# Substitutions in a minibinder against a putative bacterial nucleic acid-binding protein

Target sequence: MNIIVDTSIVLAVALEEPEKTAIVEHTSGADISAPEVLTFEIGNALSAMCRRRQLSPEQVLAVHTVTQQIPIRLLSIDITGALNIALKFNIYAYDAYFLECAHTHGHPLMTLDRRMREVAAEMGIEVLE

Starting binder sequence: NDPYWLFEDADRETKEVAAKLYKMLLEQAEAEDEENGDDSEEARARRARLQEAYDYYMSALAQ

This is the structural model for those sequences.
Amino acid sequence: MNIIVDTSIVLAVALEEPEKTAIVEHTSGADISAPEVLTFEIGNALSAMCRRRQLSPEQVLAVHTVTQQIPIRLLSIDITGALNIALKFNIYAYDAYFLECAHTHGHPLMTLDRRMREVAAEMGIEVLE
Amino acid sequence: NDPYWLFEDADRETKEVAAKLYKMLLEQAEAEDEENGDDSEEARARRARLQEAYDYYMSALAQ
Repeated sequence: MNIIVDTSIVLAVALEEPEKTAIVEHTSGADISAPEVLTFEIGNALSAMCRRRQLSPEQVLAVHTVTQQIPIRLLSIDITGALNIALKFNIYAYDAYFLECAHTHGHPLMTLDRRMREVAAEMGIEVLE
Repeated sequence: NDPYWLFEDADRETKEVAAKLYKMLLEQAEAEDEENGDDSEEARARRARLQEAYDYYMSALAQ
């Protein structure tokens, strides 16, 4: 089983968020995939957390090291298709990249973002949880 | 179950970084909760998860 995850899922596992146990349980034995942009989104999220003083610089670098060891298959995306999703549903392109990836590959999506789950459901993408 | 998505295959250096990370996060959580006087079930659960993560990687490194 292949599951598309977004940045919220990866960081919830790495940072021991309350959702981590359920995420690990529902992904047991699955192959984890994401669009290539995930690597940049992780960096953006960690930098923002450091700017908000939620993590120290040392903690940011350690979290990044941990996330780099998670075997995530990085998939290319159709940027035009993603932009059409973003425009249709009035969401940021960064969210649309994950939705396009899940839709094009026919894989279920896992995300903690309520708006992404709503759009996925409207697109007929299976949402795990 | 692997609670961390396959750190069973991670090399020793990565396991050392993970152990250090969770120790740092635990110490930070303990300090913040003490400063705020936060001994709620949610705060205790967070500290427990961080302790378990640290113990997991320390046990893995002992093998």

Every structure and effect on binding described here was computed from a prediction of the interface, and none was measured.

## Thr14Ser + Leu21Thr + Leu25Ile

The predicted interaction between the target and this variant suffered greatly, and the starting design remained the incumbent. In the binder's first helix, Thr14 had packed against target Gln69, Leu21 against Ala62 and Val63, and Leu25 against Gln59. The variant could not be placed with confidence. A smaller, polar threonine may have covered the nonpolar Ala62 and Val63 poorly, but its effect was not isolated.

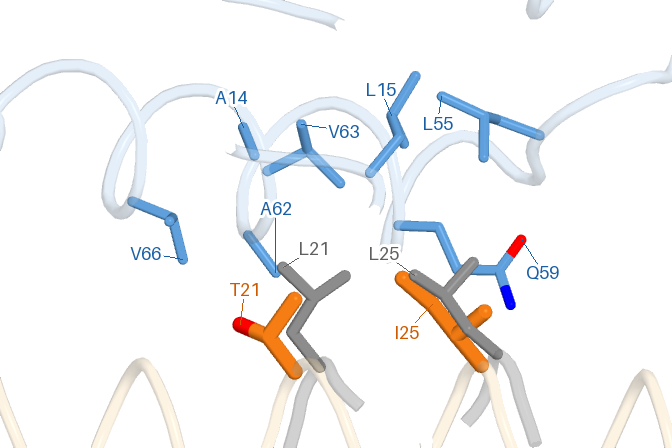
Leu21Thr and Leu25Ile near target Gln59, Ala62 and Val63, with old side chains in gray, new ones in orange and target residues in blue. Each close-up shows one of several predicted models, with close polar atoms joined by dashes; the description keeps to bonds found in a majority of the models.

## Lys20Arg

For Lys20Arg, predicted binding moved in neither direction, and the incumbent stood. Arginine preserved the salt bridge from the first helix to target Glu58, suggesting that either long, positively charged side chain could serve.

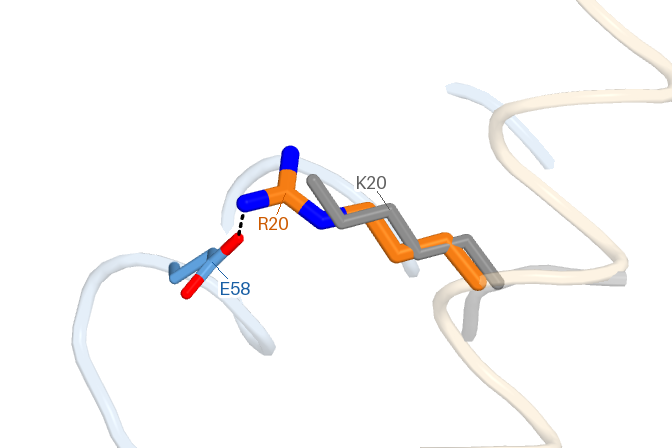
Binder Lys20Arg with target Glu58.

## Leu50Lys

All told, the Leu50Lys variant was predicted to bind more weakly and was set aside. In the second helix, Leu50 had packed against target Glu16, whereas lysine only grazed Leu15 and Glu16. Binder Leu25 also lost its packing on Gln59. Despite the nearby acid, no salt bridge appeared, so nonpolar packing seemed more useful here than an opposite charge.

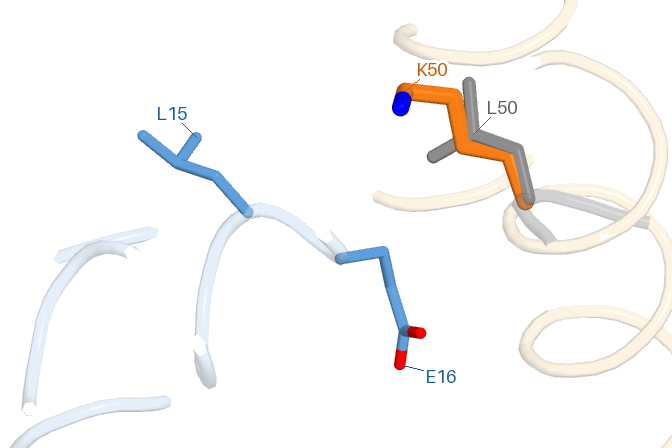
Leu50Lys with target Leu15 and Glu16.

## Pro3Tyr

Carrying Pro3Tyr, the binder formed a predicted interaction that roughly matched that of the incumbent, which was retained. In the N-terminal loop, tyrosine merely brushed target Lys20 and Val24, as proline had, so the larger ring apparently found little to rest on. Binder Tyr4 lost its packing against target Glu16.

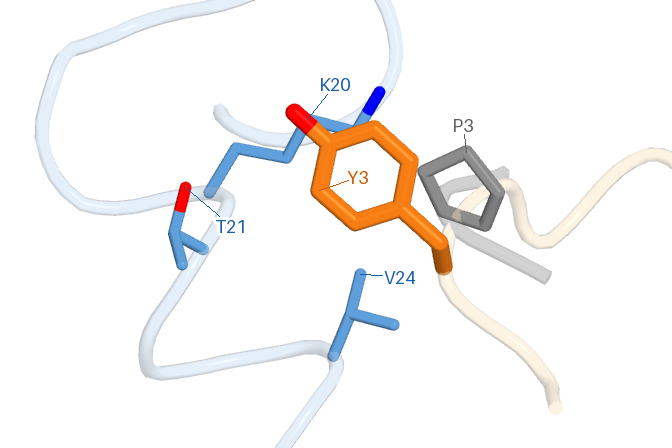
Pro3Tyr with target Lys20, Thr21 and Val24.

## Leu21Lys + Arg49Ile + Leu50Ala

These substitutions sent predicted binding sharply down from the incumbent and were discarded. No reliable arrangement of the complex emerged. Lysine introduced a charge where Leu21 had met target Ala62 and Val63. In the second helix, isoleucine could not reproduce the hydrogen bond from Arg49 to the backbone of target Glu16, and alanine removed most of a side chain that had packed on that same residue. Any of these could have contributed.

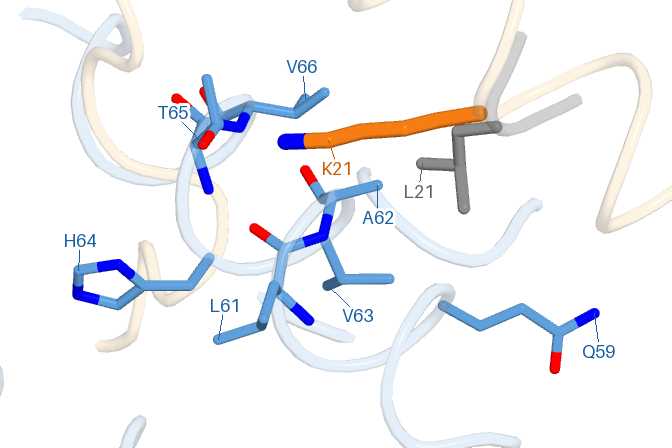
Leu21Lys near target Ala62, Val63 and Val66, with the variant laid onto the earlier design's pose.

## Pro3Gln + Leu50Phe + Tyr54His

Relative to the incumbent, this design was predicted to bind better, and it became the new incumbent. The backbone of Gln3 formed a hydrogen bond to target Lys20, which proline had scarcely touched. Phe50 continued the packing on target Glu16, its ring plausibly offering a broader surface to the nonpolar stem of the glutamate. Position 54, in the second helix, made no consistent target contact as either residue. Binder Tyr4 and Leu25 lost their packing on target Glu16 and Gln59, respectively. The gain could not be assigned to any single substitution.

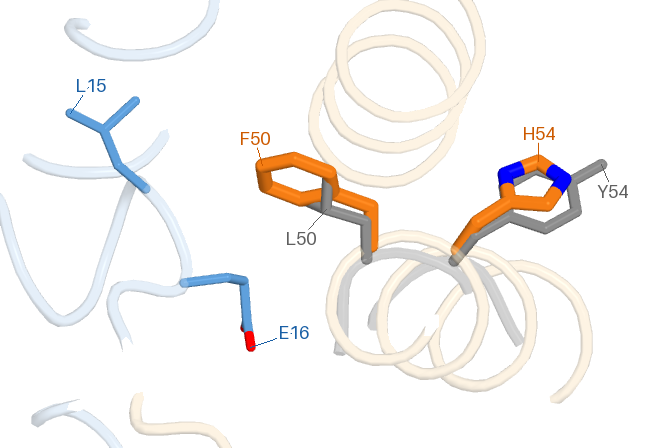
Leu50Phe and Tyr54His with target Leu15 and Glu16.

## Gln28Arg

The modelled interaction with the target suffered under Gln28Arg, which was not adopted. Gln28, in the first helix, had formed hydrogen bonds to target Gln59 and the backbone of Gln54. Arginine kept both, packed on Gln54 and also bonded to the backbone of Arg53. These richer contacts did not explain the decline, although bringing a positive charge near target Arg53 may have been unfavorable.

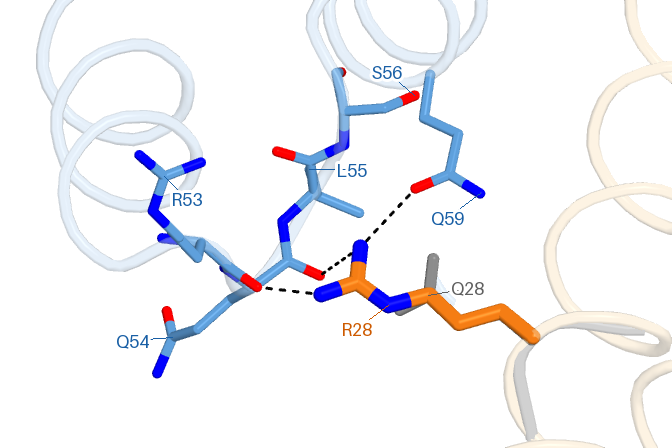
Gln28Arg with target Arg53, Gln54 and Gln59.

## Leu6Tyr + Val17Ile + Gln28Arg

The predicted direction for this combination was downward, leaving the incumbent in place. In the N-terminal loop, Leu6 had packed on target Gln69 and Ile70, but tyrosine only skimmed target Lys20. Ile17 retained the packing of valine on Ala62 and Thr65, and Arg28 behaved as before. Binder Trp5 gained packing on Ile32, and Ala10 on Gln69. Because Gln28Arg alone had lowered predicted binding, the result said little about the other substitutions.

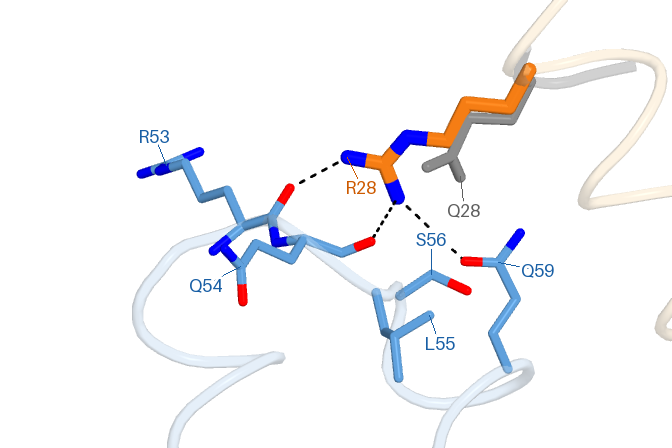
Gln28Arg with target Arg53, Gln54 and Gln59 in the combined variant.

## Phe50Ala

Overall, the Phe50Ala variant was predicted to bind far more weakly, and phenylalanine was kept. The ring had packed on target Glu16, while alanine made no lasting target contact. In the first helix, Leu21 lost packing on Gln59 and Leu25 gained it on Leu15. Together with Leu50Lys, this suggested that position 50 needed a bulky hydrophobic side chain.

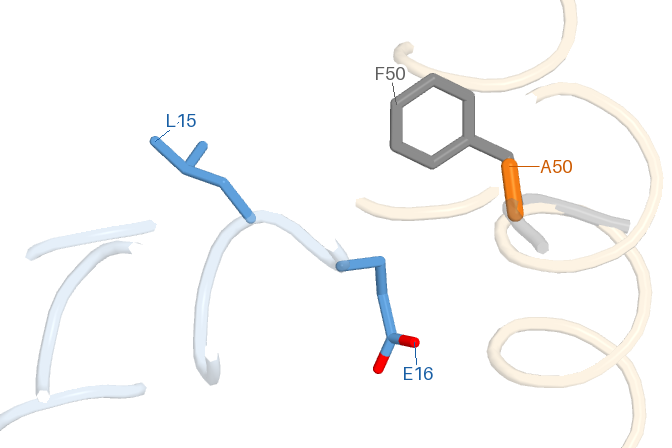
Phe50Ala with target Leu15 and Glu16.

## Tyr57Leu

With Tyr57Leu, the binder formed a predicted interaction far stronger than that of the incumbent, and the substitution was carried forward. Neither residue at this second-helix position made steady contact with the target. The differences lay in the N-terminal loop, where Gln3 gained packing on target Thr21 and Val24. Trp5 moved onto Pro71, giving up its packing on Val13 and Ile23 and its hydrogen bond to Thr27. Leucine may have altered the binder's internal packing and so repositioned the loop, but the contacts did not establish a cause.

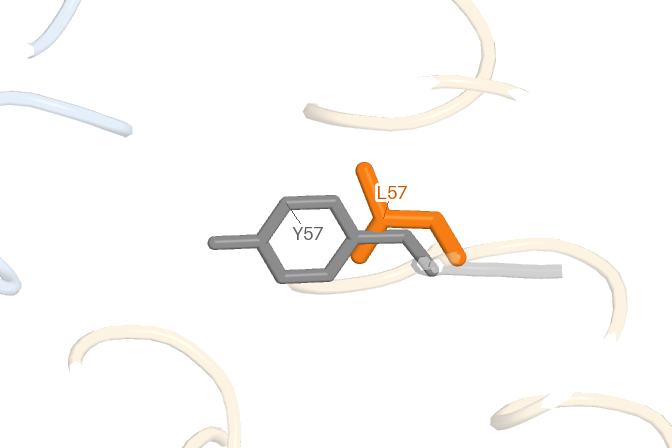
Tyr57Leu, with no target residue close enough to be drawn.

## Ala18Gln + Tyr22Arg + Gln28Glu

These first-helix substitutions put predicted binding far below the incumbent and were dropped. The model found no dependable placement. Ala18 had lain lightly against target Val66, where glutamine may have been too large. Arginine replaced the Tyr22 ring, which had packed on target Glu16 while the residue hydrogen-bonded to the Ala14 backbone. Glutamate lacked the side-chain hydrogen-bond donor of Gln28. These possible costs could not be separated.

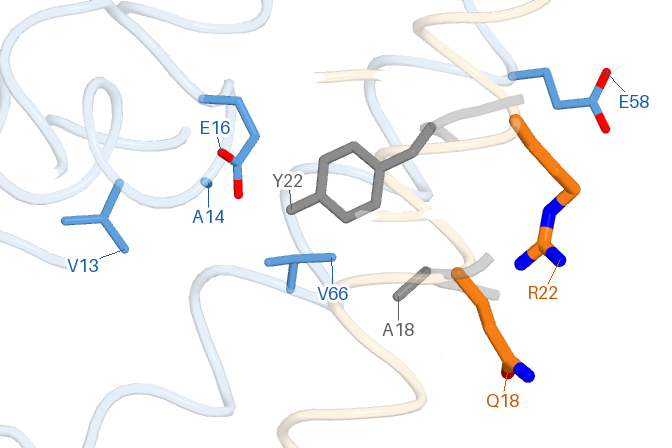
Tyr22Arg and Ala18Gln near target Ala14, Glu16 and Val66, with the variant laid onto the earlier design's pose.

## Tyr22Trp + Leu25Glu + Phe50Leu

Compared with the incumbent, this design was expected to bind much worse and was not kept. Its position on the target was uncertain. Tryptophan lacked the hydroxyl that probably linked Tyr22 to the backbone of target Ala14, and glutamate placed a charge where Leu25 had brushed Leu15, Leu55 and Gln59. Leucine at position 50 had packed on target Glu16 in the starting design, making that reversion a less obvious cause.

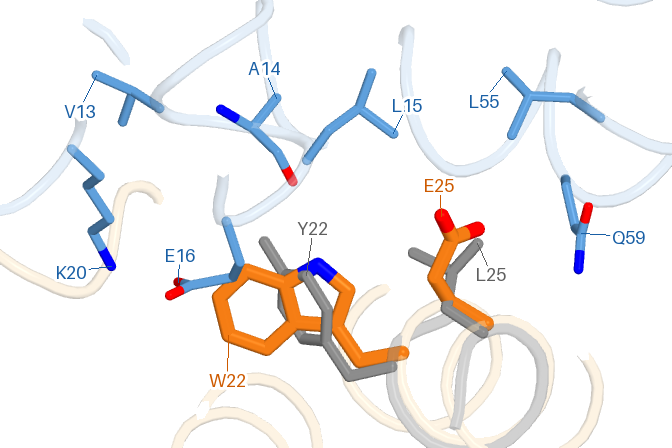
Tyr22Trp and Leu25Glu near target Ala14, Leu15 and Leu55, with the variant laid onto the earlier design's pose.

## Gln28Arg on the Leu57 background

The computed interaction suffered severely under Gln28Arg on this background, so glutamine stayed. Arginine again packed on target Gln54 and bonded to the backbones of Arg53 and Gln54, but this time the hydrogen bond to Gln59 was lost. Binder Gln3 also left Val24, while Leu6 gained packing on Ile70. The repeated decline suggested that a neutral amide suited this site better than a long cation.

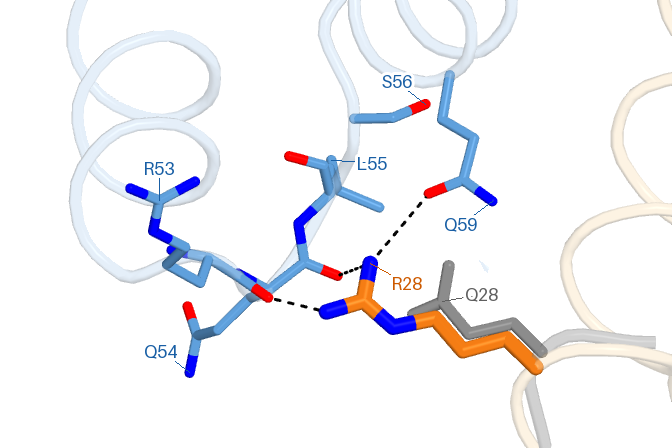
Gln28Arg with target Arg53, Gln54 and Gln59.

## Val17Ile

Val17Ile produced no clear shift in predicted binding, and valine was retained. Both branched hydrophobic residues packed from the first helix onto target Ala62 and Thr65. The extra carbon was apparently accommodated without reaching any new partner.

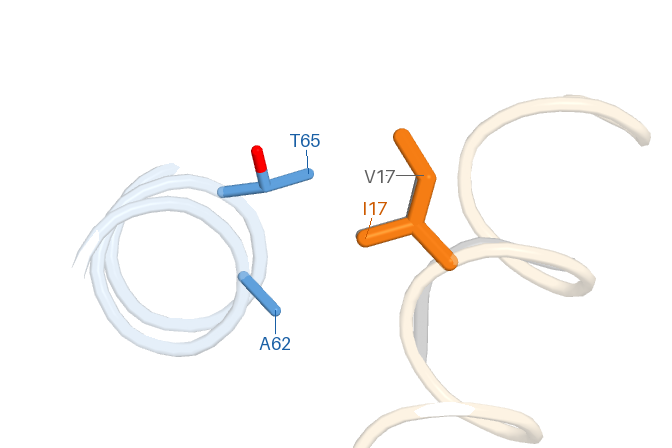
Val17Ile with target Ala62 and Thr65.

## Leu6Tyr

On balance, the Leu6Tyr variant was predicted to bind more strongly, and it became the incumbent. Leu6 had packed only on target Gln69. Tyrosine packed on Val13, Lys20, Gln69 and Ile70 and formed a hydrogen bond to target Lys20, while neighboring binder Phe7 gained packing on Gln69. A ring bearing a hydroxyl plausibly suited this mixed nonpolar and polar surface. Tyr6 had hardly engaged the target in the earlier combination, so its fit seemed to depend on context, perhaps the loop arrangement that accompanied Tyr57Leu.

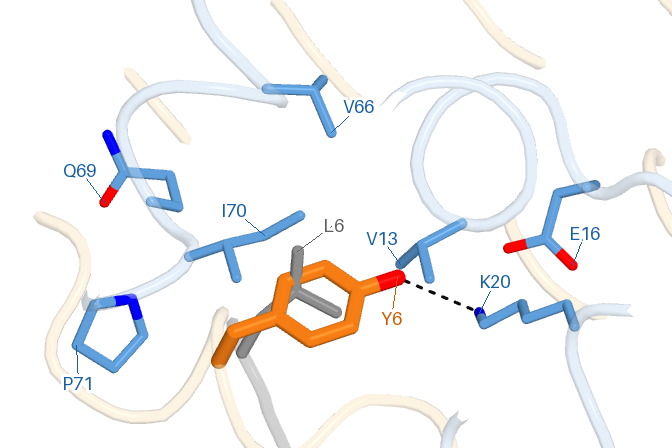
Leu6Tyr with target Val13, Lys20, Gln69 and Ile70.

## Thr14Ser

Bearing Thr14Ser, the binder formed a predicted interaction about equal to that of the incumbent, which stood. Serine exchanged threonine's packing on target Gln69 for a hydrogen bond to it. Binder Trp5 gained packing on Ile32 and Ala10 on Gln69, while Gln28 lost its bond to the Gln54 backbone. This tolerance hinted that the leucine substitutions had mattered more in the first design tested.

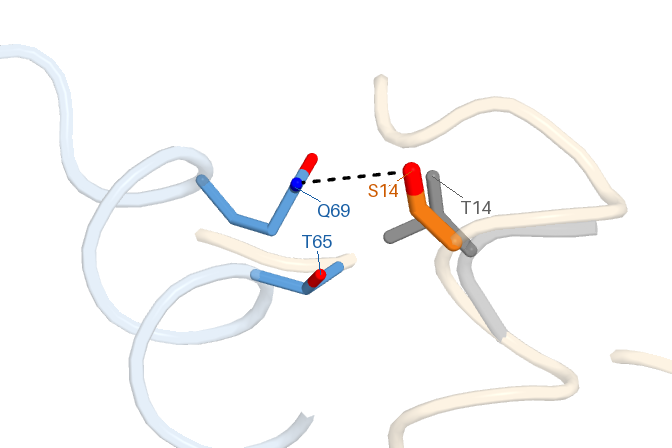
Thr14Ser with target Thr65 and Gln69.

## Met24Tyr

Met24Tyr brought predicted binding steeply down from the incumbent and was rejected. Met24, in the first helix, had packed against target Glu58 and Gln59, but the variant yielded no trustworthy complex. A wide, rigid ring probably could not fit where flexible methionine had lain.

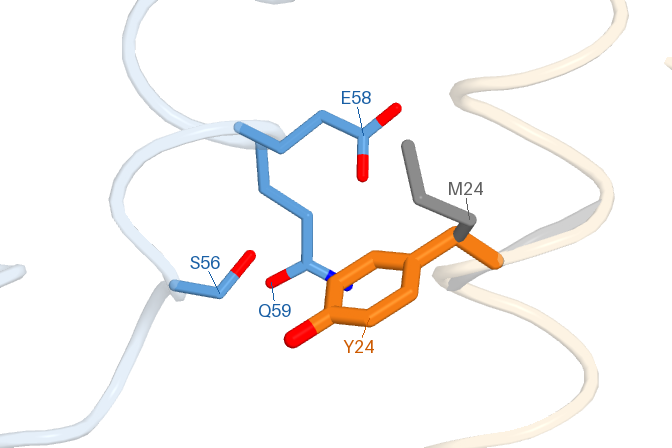
Met24Tyr near target Ser56, Glu58 and Gln59, with the variant laid onto the earlier design's pose.

## Phe7Met + Val17Asn + Phe50Arg

Against the incumbent, this design was predicted to bind far worse and was not pursued. It could not be positioned reliably. Methionine removed the loop ring that had packed on target Val66 and Gln69, asparagine put a polar group against Ala62 and Thr65, and arginine replaced the ring on Glu16. The result agreed with the poor showing of lysine at position 50, without isolating a cause.

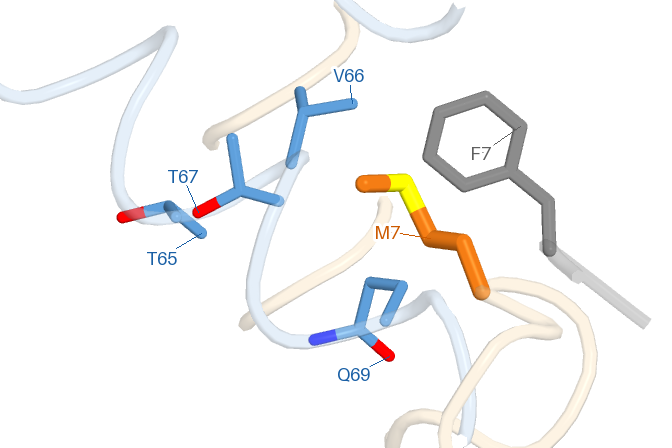
Phe7Met near target Val66 and Gln69, with the variant laid onto the earlier design's pose.

## Trp5Met + Phe7Leu + Ala53Thr

The predicted interaction between the target and this variant deteriorated greatly, and the incumbent held. Trp5 had packed on target Pro71, Phe7 on Val66 and Gln69, and Ala53, in the second helix, on Glu16. The binder shifted, none of the replacements kept a steady target contact, and Gln3 lost its hold on Thr21 and Val24. Smaller loop residues may have weakened the anchoring, or threonine may have crowded target Glu16.

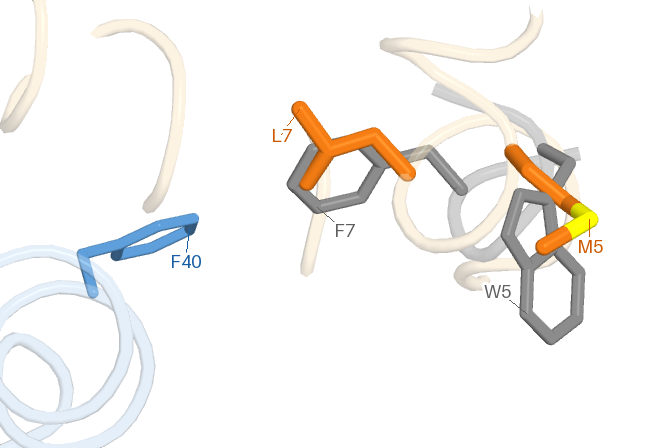
Trp5Met and Phe7Leu with target Phe40, the old binder being laid onto the new pose.

## The final design and the target's preferences

The best design carried Pro3Gln + Leu6Tyr + Leu50Phe + Tyr54His + Tyr57Leu. It was predicted to bind far better than the starting design, with a confidently modelled interface.

Final binder sequence: NDQYWYFEDADRETKEVAAKLYKMLLEQAEAEDEENGDDSEEARARRARFQEAHDYLMSALAQ

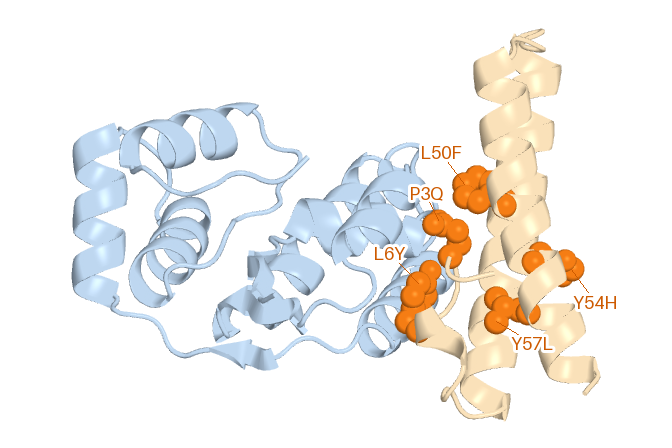
The final complex, with the target pale blue, the binder pale orange and side chains differing from the start shown as orange spheres.

The predictions favored an aromatic N-terminal loop, with Tyr6 spanning target Val13, Lys20 and Ile70. Trp5 on Pro71, Phe7 on Val66 and Gln69, and Gln3 on Thr21 and Val24 completed this region, although their individual contributions were not established. Away from the interface, leucine was strongly preferred to tyrosine at position 57.

Along the first helix, the favored designs had serine or threonine at position 14, valine or isoleucine at 17, and Leu21 against target Ala62 and Val63. They paired lysine or arginine at 20 with target Glu58, and placed flexible Met24 and neutral Gln28 beside Gln59. Around target Glu16, they retained Tyr22, Arg49, a small Ala53 and a bulky hydrophobic residue at 50.

The clearest choices to avoid were tyrosine at 24, arginine at 28, and alanine or lysine at 50. Polar replacements at 17, 21 or 25, substitution of Tyr22 or Arg49, and loss of the rings at 5 and 7 were also disfavored in the predictions, though only in combination with other changes.